# Reading the interface of a minibinder for a mannitol transport protein

The starting design is a helical minibinder of 86 residues that rests against its target mainly through helices 1 and 3, with additional contacts from helix 4 and the loop before it. The target is the PTS system mannitol-specific IIC component from Bacillota, possibly just one domain of it.

Target sequence: MKGKKIEKKISKIVVACDAGMGSSAMGASTLKNKLKQAGVDVEVVNTAIDQIPGDADLVITHESLAQRAKSHAPKAEHISIKNFIGSPVYDELVERLSK

Starting binder sequence: SSEARRFLIEMYLFALKNLPGKRGRLRRLKERIMRTGNLDDFARTFSRSFARQEDRLLEEAKSPEDQPRRMAEIFLDEMEAWLARQ

A model of the two together, with the target as the first chain:
């Protein structure tokens, strides 16, 4: 095992938007499917920003909401995206987490 | 809201890509929804409808790319159903 216990483990990913609805739900489902097909065991949820759980390891938000998300969940890793639907970030995350 | 407007535009462009035979219908439905001024309700209603179907979509998927057409079809159906209730 090359440093898995030393590296920060991603167990929970949150796809967040202002209302916790709409495209973040679609984005979360897209990521869930890609992780499932790759055999990666990581929890994915969609929430409103003010409902991001304290145990979130990675938060994905639209770039217009990034500062609010970072303020609400300062300990999480943050990725800002332009579109929830069709973002290249999901494939990049699957590759990163499949190691 | 700006989030609901962004959602509608994002899903519309996604649906155009994945349902090319439905471009005219998609454009007309998008324009009708925009004219209602009730975009937050549309986004919330769609989210509930999608949540009811998500488990089936995930169970039926055979590859990482198996969802786009089905998601676009759900979006089209919800546009029609939501407008019928306006």

Binder helix 1 lies across target residues Cys17 to Ala19, Gly22, Ser23 and the Asn83 to Ile85 loop. Helix 3 runs from the target's Met21 along the target helix bearing Met26, Ser29, Lys32 and Asn33.

All structures and outcomes here are computed predictions, untested by experiment. Each variant edits the binder and is compared with the baseline, the best design up to that point.

## 1. Gln67→Ile

What happens when isoleucine replaces this glutamine in helix 4?

Result: The variant comes out behind in the prediction. Gln67 rests against the target's Asn33, whereas with Ile67 the model cannot place the binder reliably, so no new contacts are available to explain the loss.

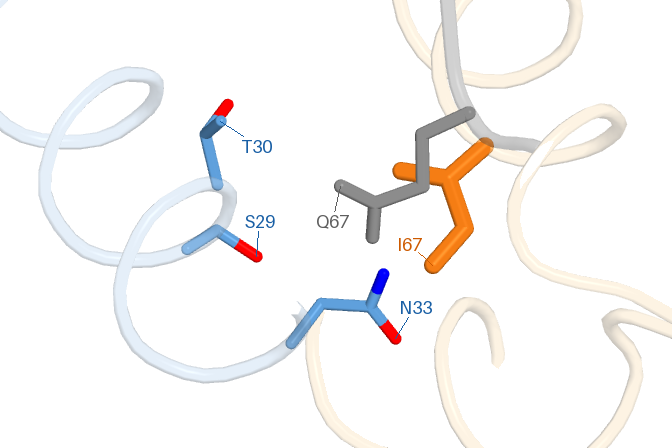
Gln67→Ile, with the old side chain in gray, the new one in orange and target Ser29, Thr30 and Asn33 in blue. Only one of the repeated predictions is pictured each time, with dashes for its possible hydrogen bonds; the discussion ignores those that don't recur across predictions.

## 2. Phe14→Ile

How does the design fare with isoleucine in place of this helix 1 ring?

Result: The edit is predicted to weaken binding greatly. Phe14 leans on the target's Ile85, and the variant has no dependable bound arrangement. Both side chains are hydrophobic, so the ring's reach or shape probably matters.

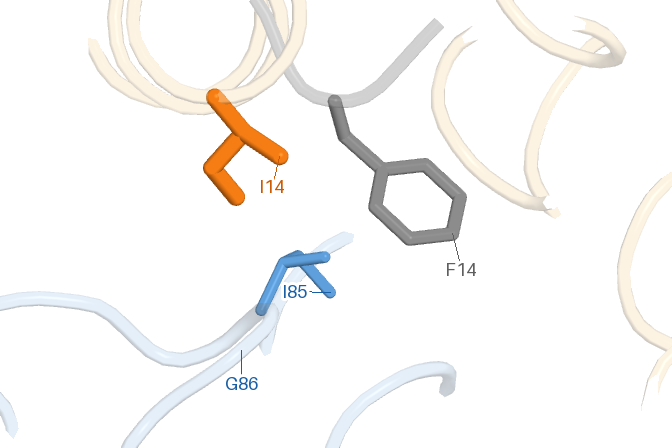
Phe14→Ile beside target Ile85 and Gly86.

## 3. Leu58→Glu

What does a negative charge do at this position in helix 3?

Result: The variant underperforms in silico. Leu58 lies against target Lys32 and Asn33, and its backbone hydrogen-bonds to Lys36. Glutamate might seem a natural partner for those lysines, but the binder's placement becomes uncertain, suggesting that leucine's nonpolar packing is more useful.

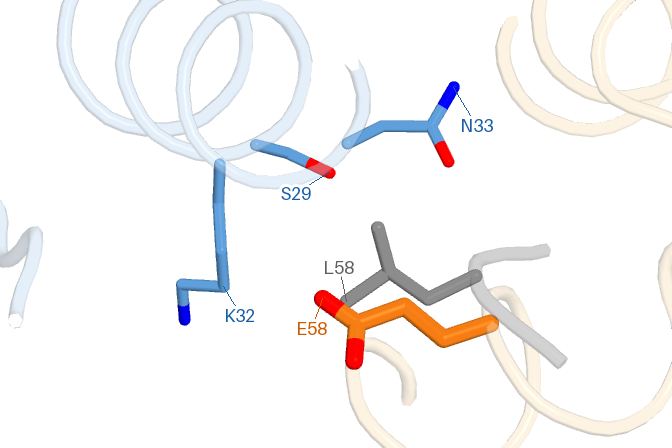
Leu58→Glu with target Ser29, Lys32 and Asn33.

## 4. Phe50→Ile

How does a smaller, branched side chain compare with phenylalanine in helix 3?

Result: By the model, this variant is less likely to bind. Phe50 covers target Met26 and Ser29, a surface that isoleucine may be too small to span. No trustworthy pose emerges to confirm this.

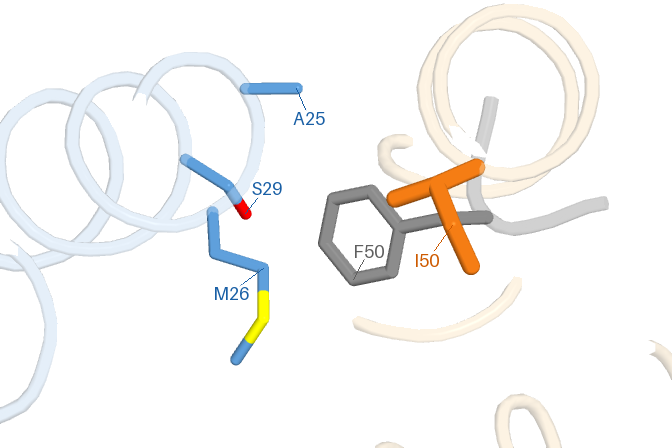
Phe50→Ile near target Ala25, Met26 and Ser29.

## 5. Met11→Ala

What follows from trimming this helix 1 side chain to a methyl group?

Result: The variant comes out ahead in the prediction and becomes the baseline. Met11 touches target Met26 and Ile85, while Ala11 only grazes Ile85. The binder's Phe14 now reaches target Met26, although its Glu10 loses a hydrogen bond to the Ile85 backbone. Removing bulk may let the surrounding surfaces settle together.

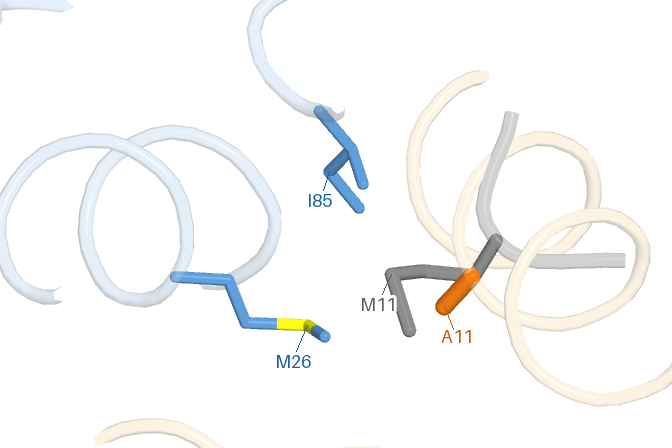
Met11→Ala with target Met26 and Ile85.

## 6. Ser47→Leu

What is the effect of exchanging this helix 3 serine for a larger, nonpolar residue?

Result: The edit is expected to reduce affinity sharply. Ser47 contacts target Met21 and hydrogen-bonds to the backbone of Gly22. Leucine keeps the Met21 contact and adds target Ala25, but its side chain cannot form the bond. Leaving that backbone without its polar partner probably costs more than the packing gains.

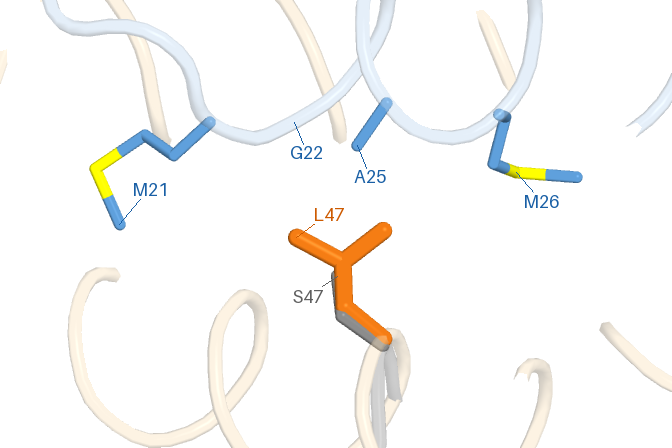
Ser47→Leu, with the old binder overlaid on the new pose, near target Met21, Gly22, Ala25 and Met26.

## 7. Ala11→Tyr

How does position 11 respond to an aromatic ring?

Result: The variant falls far behind in the prediction. Alanine's light touch on target Ile85 gives way to a complex the model cannot settle. Since alanine is also favored over methionine, crowding is a plausible cause.

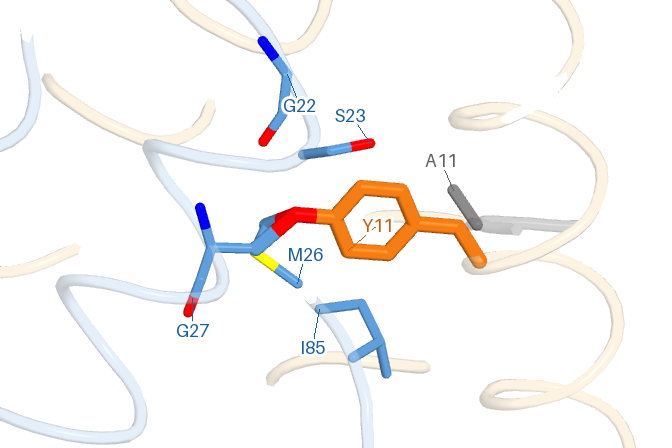
Ala11→Tyr among target Gly22, Ser23, Met26, Gly27 and Ile85.

## 8. Gln67→Phe

What does phenylalanine do at this helix 4 position?

Result: The edit is predicted to strengthen binding greatly and is carried forward. In the baseline, Gln67 hydrogen-bonds to target Ser29 and touches Asn33. Phe67 instead spreads across Ser29, Thr30 and Asn33, while the binder's loop residues Ala61, Ser63 and Pro64 give up contacts with target Asn33 and Gln37. Given isoleucine's earlier setback, the benefit seems to come from a broad, flat ring rather than hydrophobicity alone.

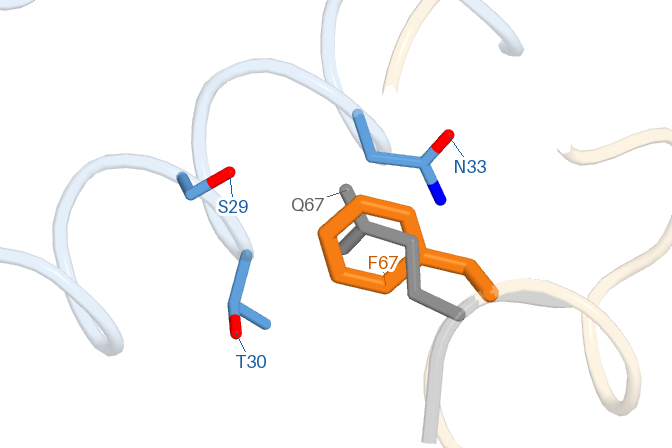
Gln67→Phe beside target Ser29, Thr30 and Asn33.

## 9. Glu3→Asp/Arg6→Met/Leu58→Met

How do these edits in helices 1 and 3 work together?

Result: The combination underperforms in silico. The shorter Asp3 avoids Glu3's close approach to the like charge of target Asp18, but loses the Cys17 contact and the hydrogen bond to Asp18's backbone. Met6 gives up arginine's contact with target His62 and only brushes Ser23. Met58 adds target Ser29 but loses the backbone bond to Lys36. No single edit can be assigned the blame.

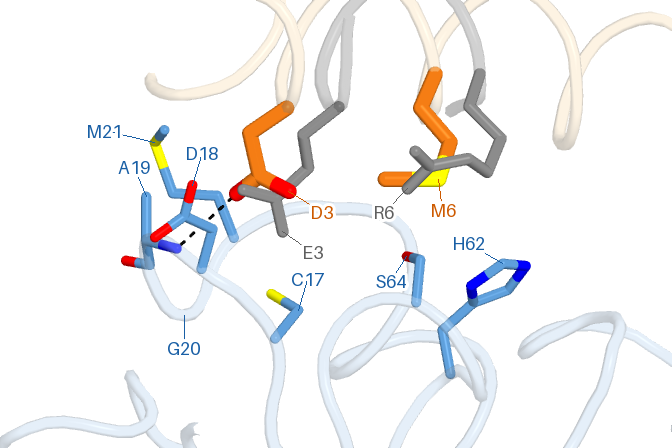
Glu3→Asp/Arg6→Met with target Cys17 to Met21, His62 and Ser64.

## 10. Ala11→Trp

What happens with tryptophan at position 11?

Result: The model makes this variant much less likely to bind. Trp11 touches target Met26, as Ala11 does in the current baseline. Along helix 1, however, Arg6, Phe7 and Glu10 lose their packing on target His62, Ser23 and Asn83, respectively. The bulky ring probably props the helix away, and a regained contact between binder Pro64 and target Gln37 does not compensate.

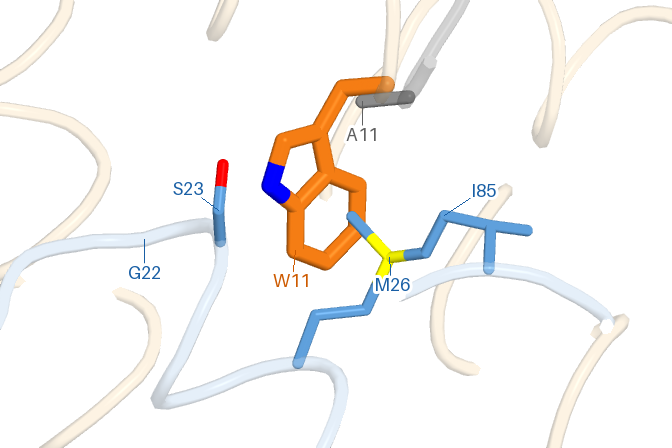
Ala11→Trp among target Gly22, Ser23, Met26 and Ile85.

## 11. Arg23→Lys/Ala43→His/Ser47→Asn

What comes of pairing a conservative edit in helix 2 with larger polar residues in helix 3?

Result: The set is expected to enhance affinity, and all three edits join the baseline. His43 keeps alanine's contact with target Met21 and adds a hydrogen bond to its backbone. Asn47 preserves serine's bond to target Gly22 and also lies against Met21. Binder position 23 has no lasting target contact before or after. Elsewhere, binder Glu3 gains packing on target Ala19, while binder Arg6 slips from target His62. A closer fit around Met21 may explain the gain, but the edits are not tested separately.

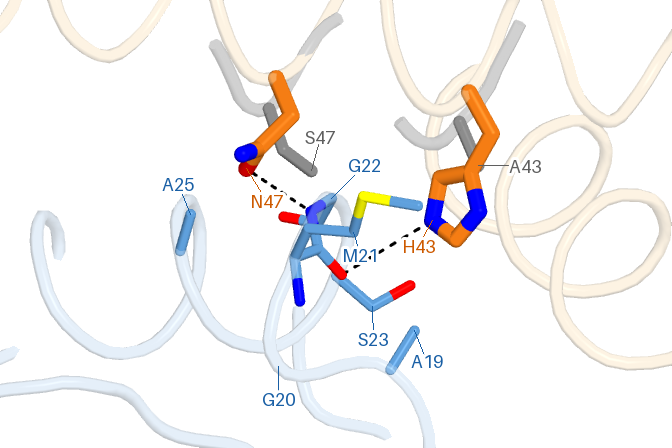
Ala43→His/Ser47→Asn with target Ala19 to Ser23 and Ala25.

## 12. His43→Thr/Glu54→Gln/Phe67→Ser

How does the design respond to these edits across helices 3 and 4?

Result: Binding is predicted to weaken substantially. Thr43 lacks the hydrogen bond to target Met21. Neutral Gln54 loses both the salt bridge with target Lys32 and the hydrogen bond to Ser29. Ser67 retains only target Asn33 from the ring's footprint. Any of these losses could contribute.

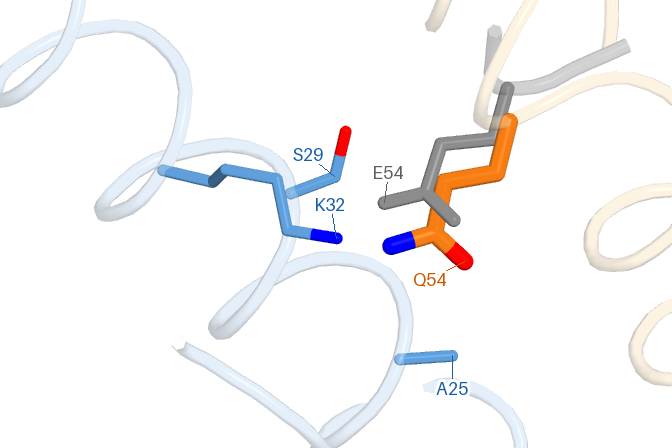
Glu54→Gln near target Ala25, Ser29 and Lys32.

## 13. Phe7→Gln

What happens when a polar amide replaces this helix 1 ring?

Result: The prediction puts the variant behind the baseline. Phe7 lies over target Gly22 and Ser23. Gln7 hydrogen-bonds to the target backbone from Gly22 to Ser24 and gains other contacts, but binder Glu3 and His43 lose their bonds to target Ala19 and Met21. New hydrogen bonds must repay the cost of shedding water, and these may also disturb neighboring ones.

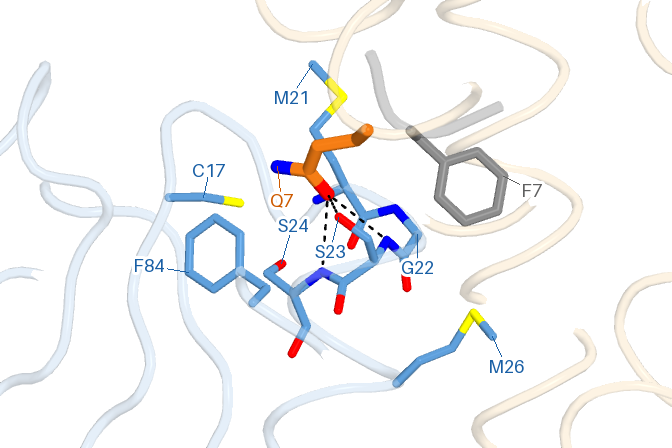
Phe7→Gln with target residues including Met21, Gly22, Ser23, Ser24 and Phe84.

## 14. Glu54→Asp

What is the effect of shortening this helix 3 acid while keeping its charge?

Result: The variant underperforms by a wide margin in silico. Asp54 retains the hydrogen bond to target Ser29 and the salt bridge with Lys32, but no longer packs against Ser29. Binder His43 also loses its bond to target Met21. The shorter reach may shift the helix, though these changes hardly explain so large a drop.

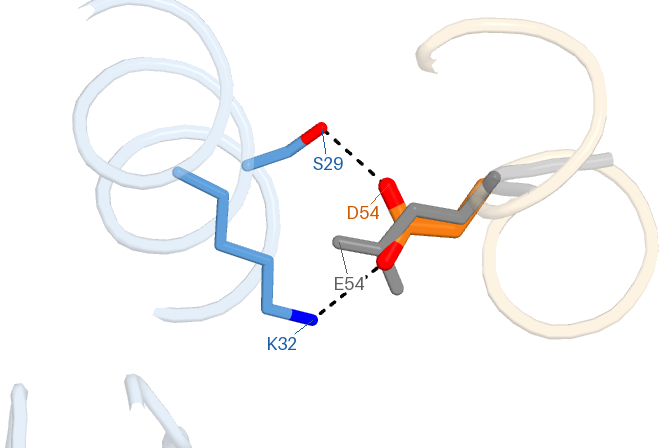
Glu54→Asp beside target Ser29 and Lys32.

## 15. His43→Gln

How does glutamine compare with histidine at this helix 3 position?

Result: The two are about level in the prediction, and the baseline keeps His43. Gln43 still rests on target Met21 without bonding to its backbone, and binder Glu3 loses its packing on target Ala19. Neither interaction appears essential.

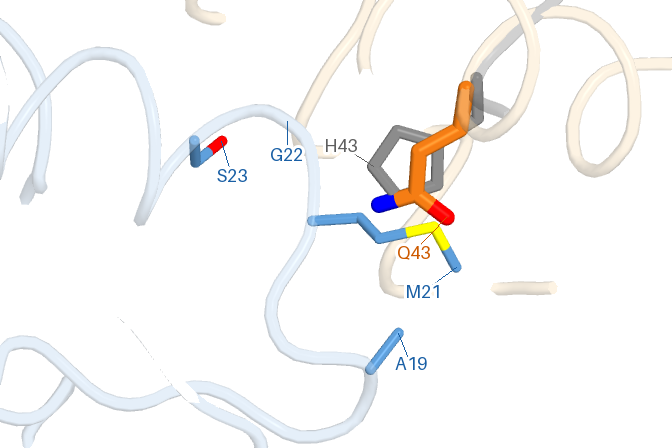
His43→Gln near target Ala19, Met21, Gly22 and Ser23.

## 16. Leu58→Lys

What does a positive charge do at position 58?

Result: A large reduction in affinity is expected. Leucine's contacts with target Lys32, Asn33 and Lys36 disappear, and the new charge sits close to Lys32. Repulsion probably contributes, but glutamate's earlier setback suggests that lost packing matters too.

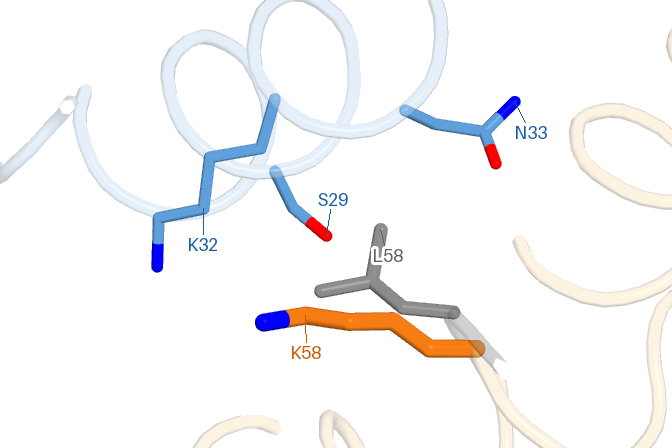
Leu58→Lys with target Ser29, Lys32 and Asn33.

## 17. Arg6→Thr/Phe46→Tyr/Phe67→Gln

What follows when glutamine returns to helix 4 alongside edits in helices 1 and 3?

Result: This variant is far less likely to bind, by the model. Thr6 loses arginine's faint touch on target His62, and Tyr46 keeps phenylalanine's contact with target Met26. Gln67 restores the hydrogen bond to target Ser29, and the binder loop regains its contacts, but the ring's packing on Ser29 and Thr30 is gone. Variant 8 points to position 67 as a likely cause, although the other edits may contribute.

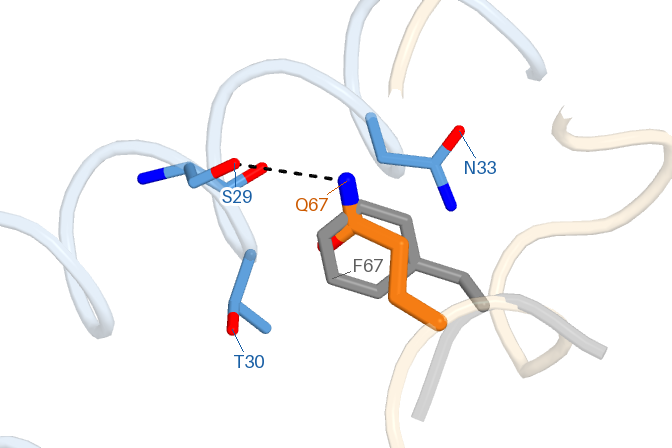
Phe67→Gln beside target Ser29, Thr30 and Asn33.

## The resulting design

The best design is variant 11, which carries Met11→Ala/Arg23→Lys/Ala43→His/Ser47→Asn/Gln67→Phe. It comes out far ahead of the starting design in the prediction, with a confidently modelled interface.

Final binder sequence: SSEARRFLIEAYLFALKNLPGKKGRLRRLKERIMRTGNLDDFHRTFNRSFARQEDRLLEEAKSPEDFPRRMAEIFLDEMEAWLARQ

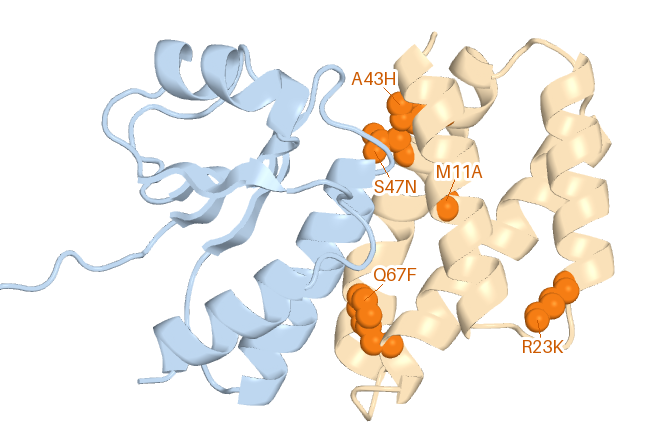
The final complex, with the target in pale blue, the binder in pale orange and side chains that differ from the start as orange spheres.

## What this target wants from a binder

The predictions favor aromatic rings at binder positions 7, 14, 50 and 67. Phe7 covers target Gly22 and Ser23, Phe14 and Phe50 meet target Met26, and Phe67 lies across target Ser29, Thr30 and Asn33. Binder Phe46 and Met71 also touch Met26, though neither is tested alone. Position 11 does best as a small alanine.

At the target's loops, the favored design offers polar side chains to the backbone through Glu3, Glu10 and Asn47, while position 43 accepts histidine or glutamine. Beside target Lys32, the predictions prefer glutamate's full reach at binder position 54 and uncharged leucine at 58.

They argue against bulk at position 11, leucine at 47, a shorter acid at 54, either charge at 58, and trading the interface rings for isoleucine or polar residues, even when that adds hydrogen bonds.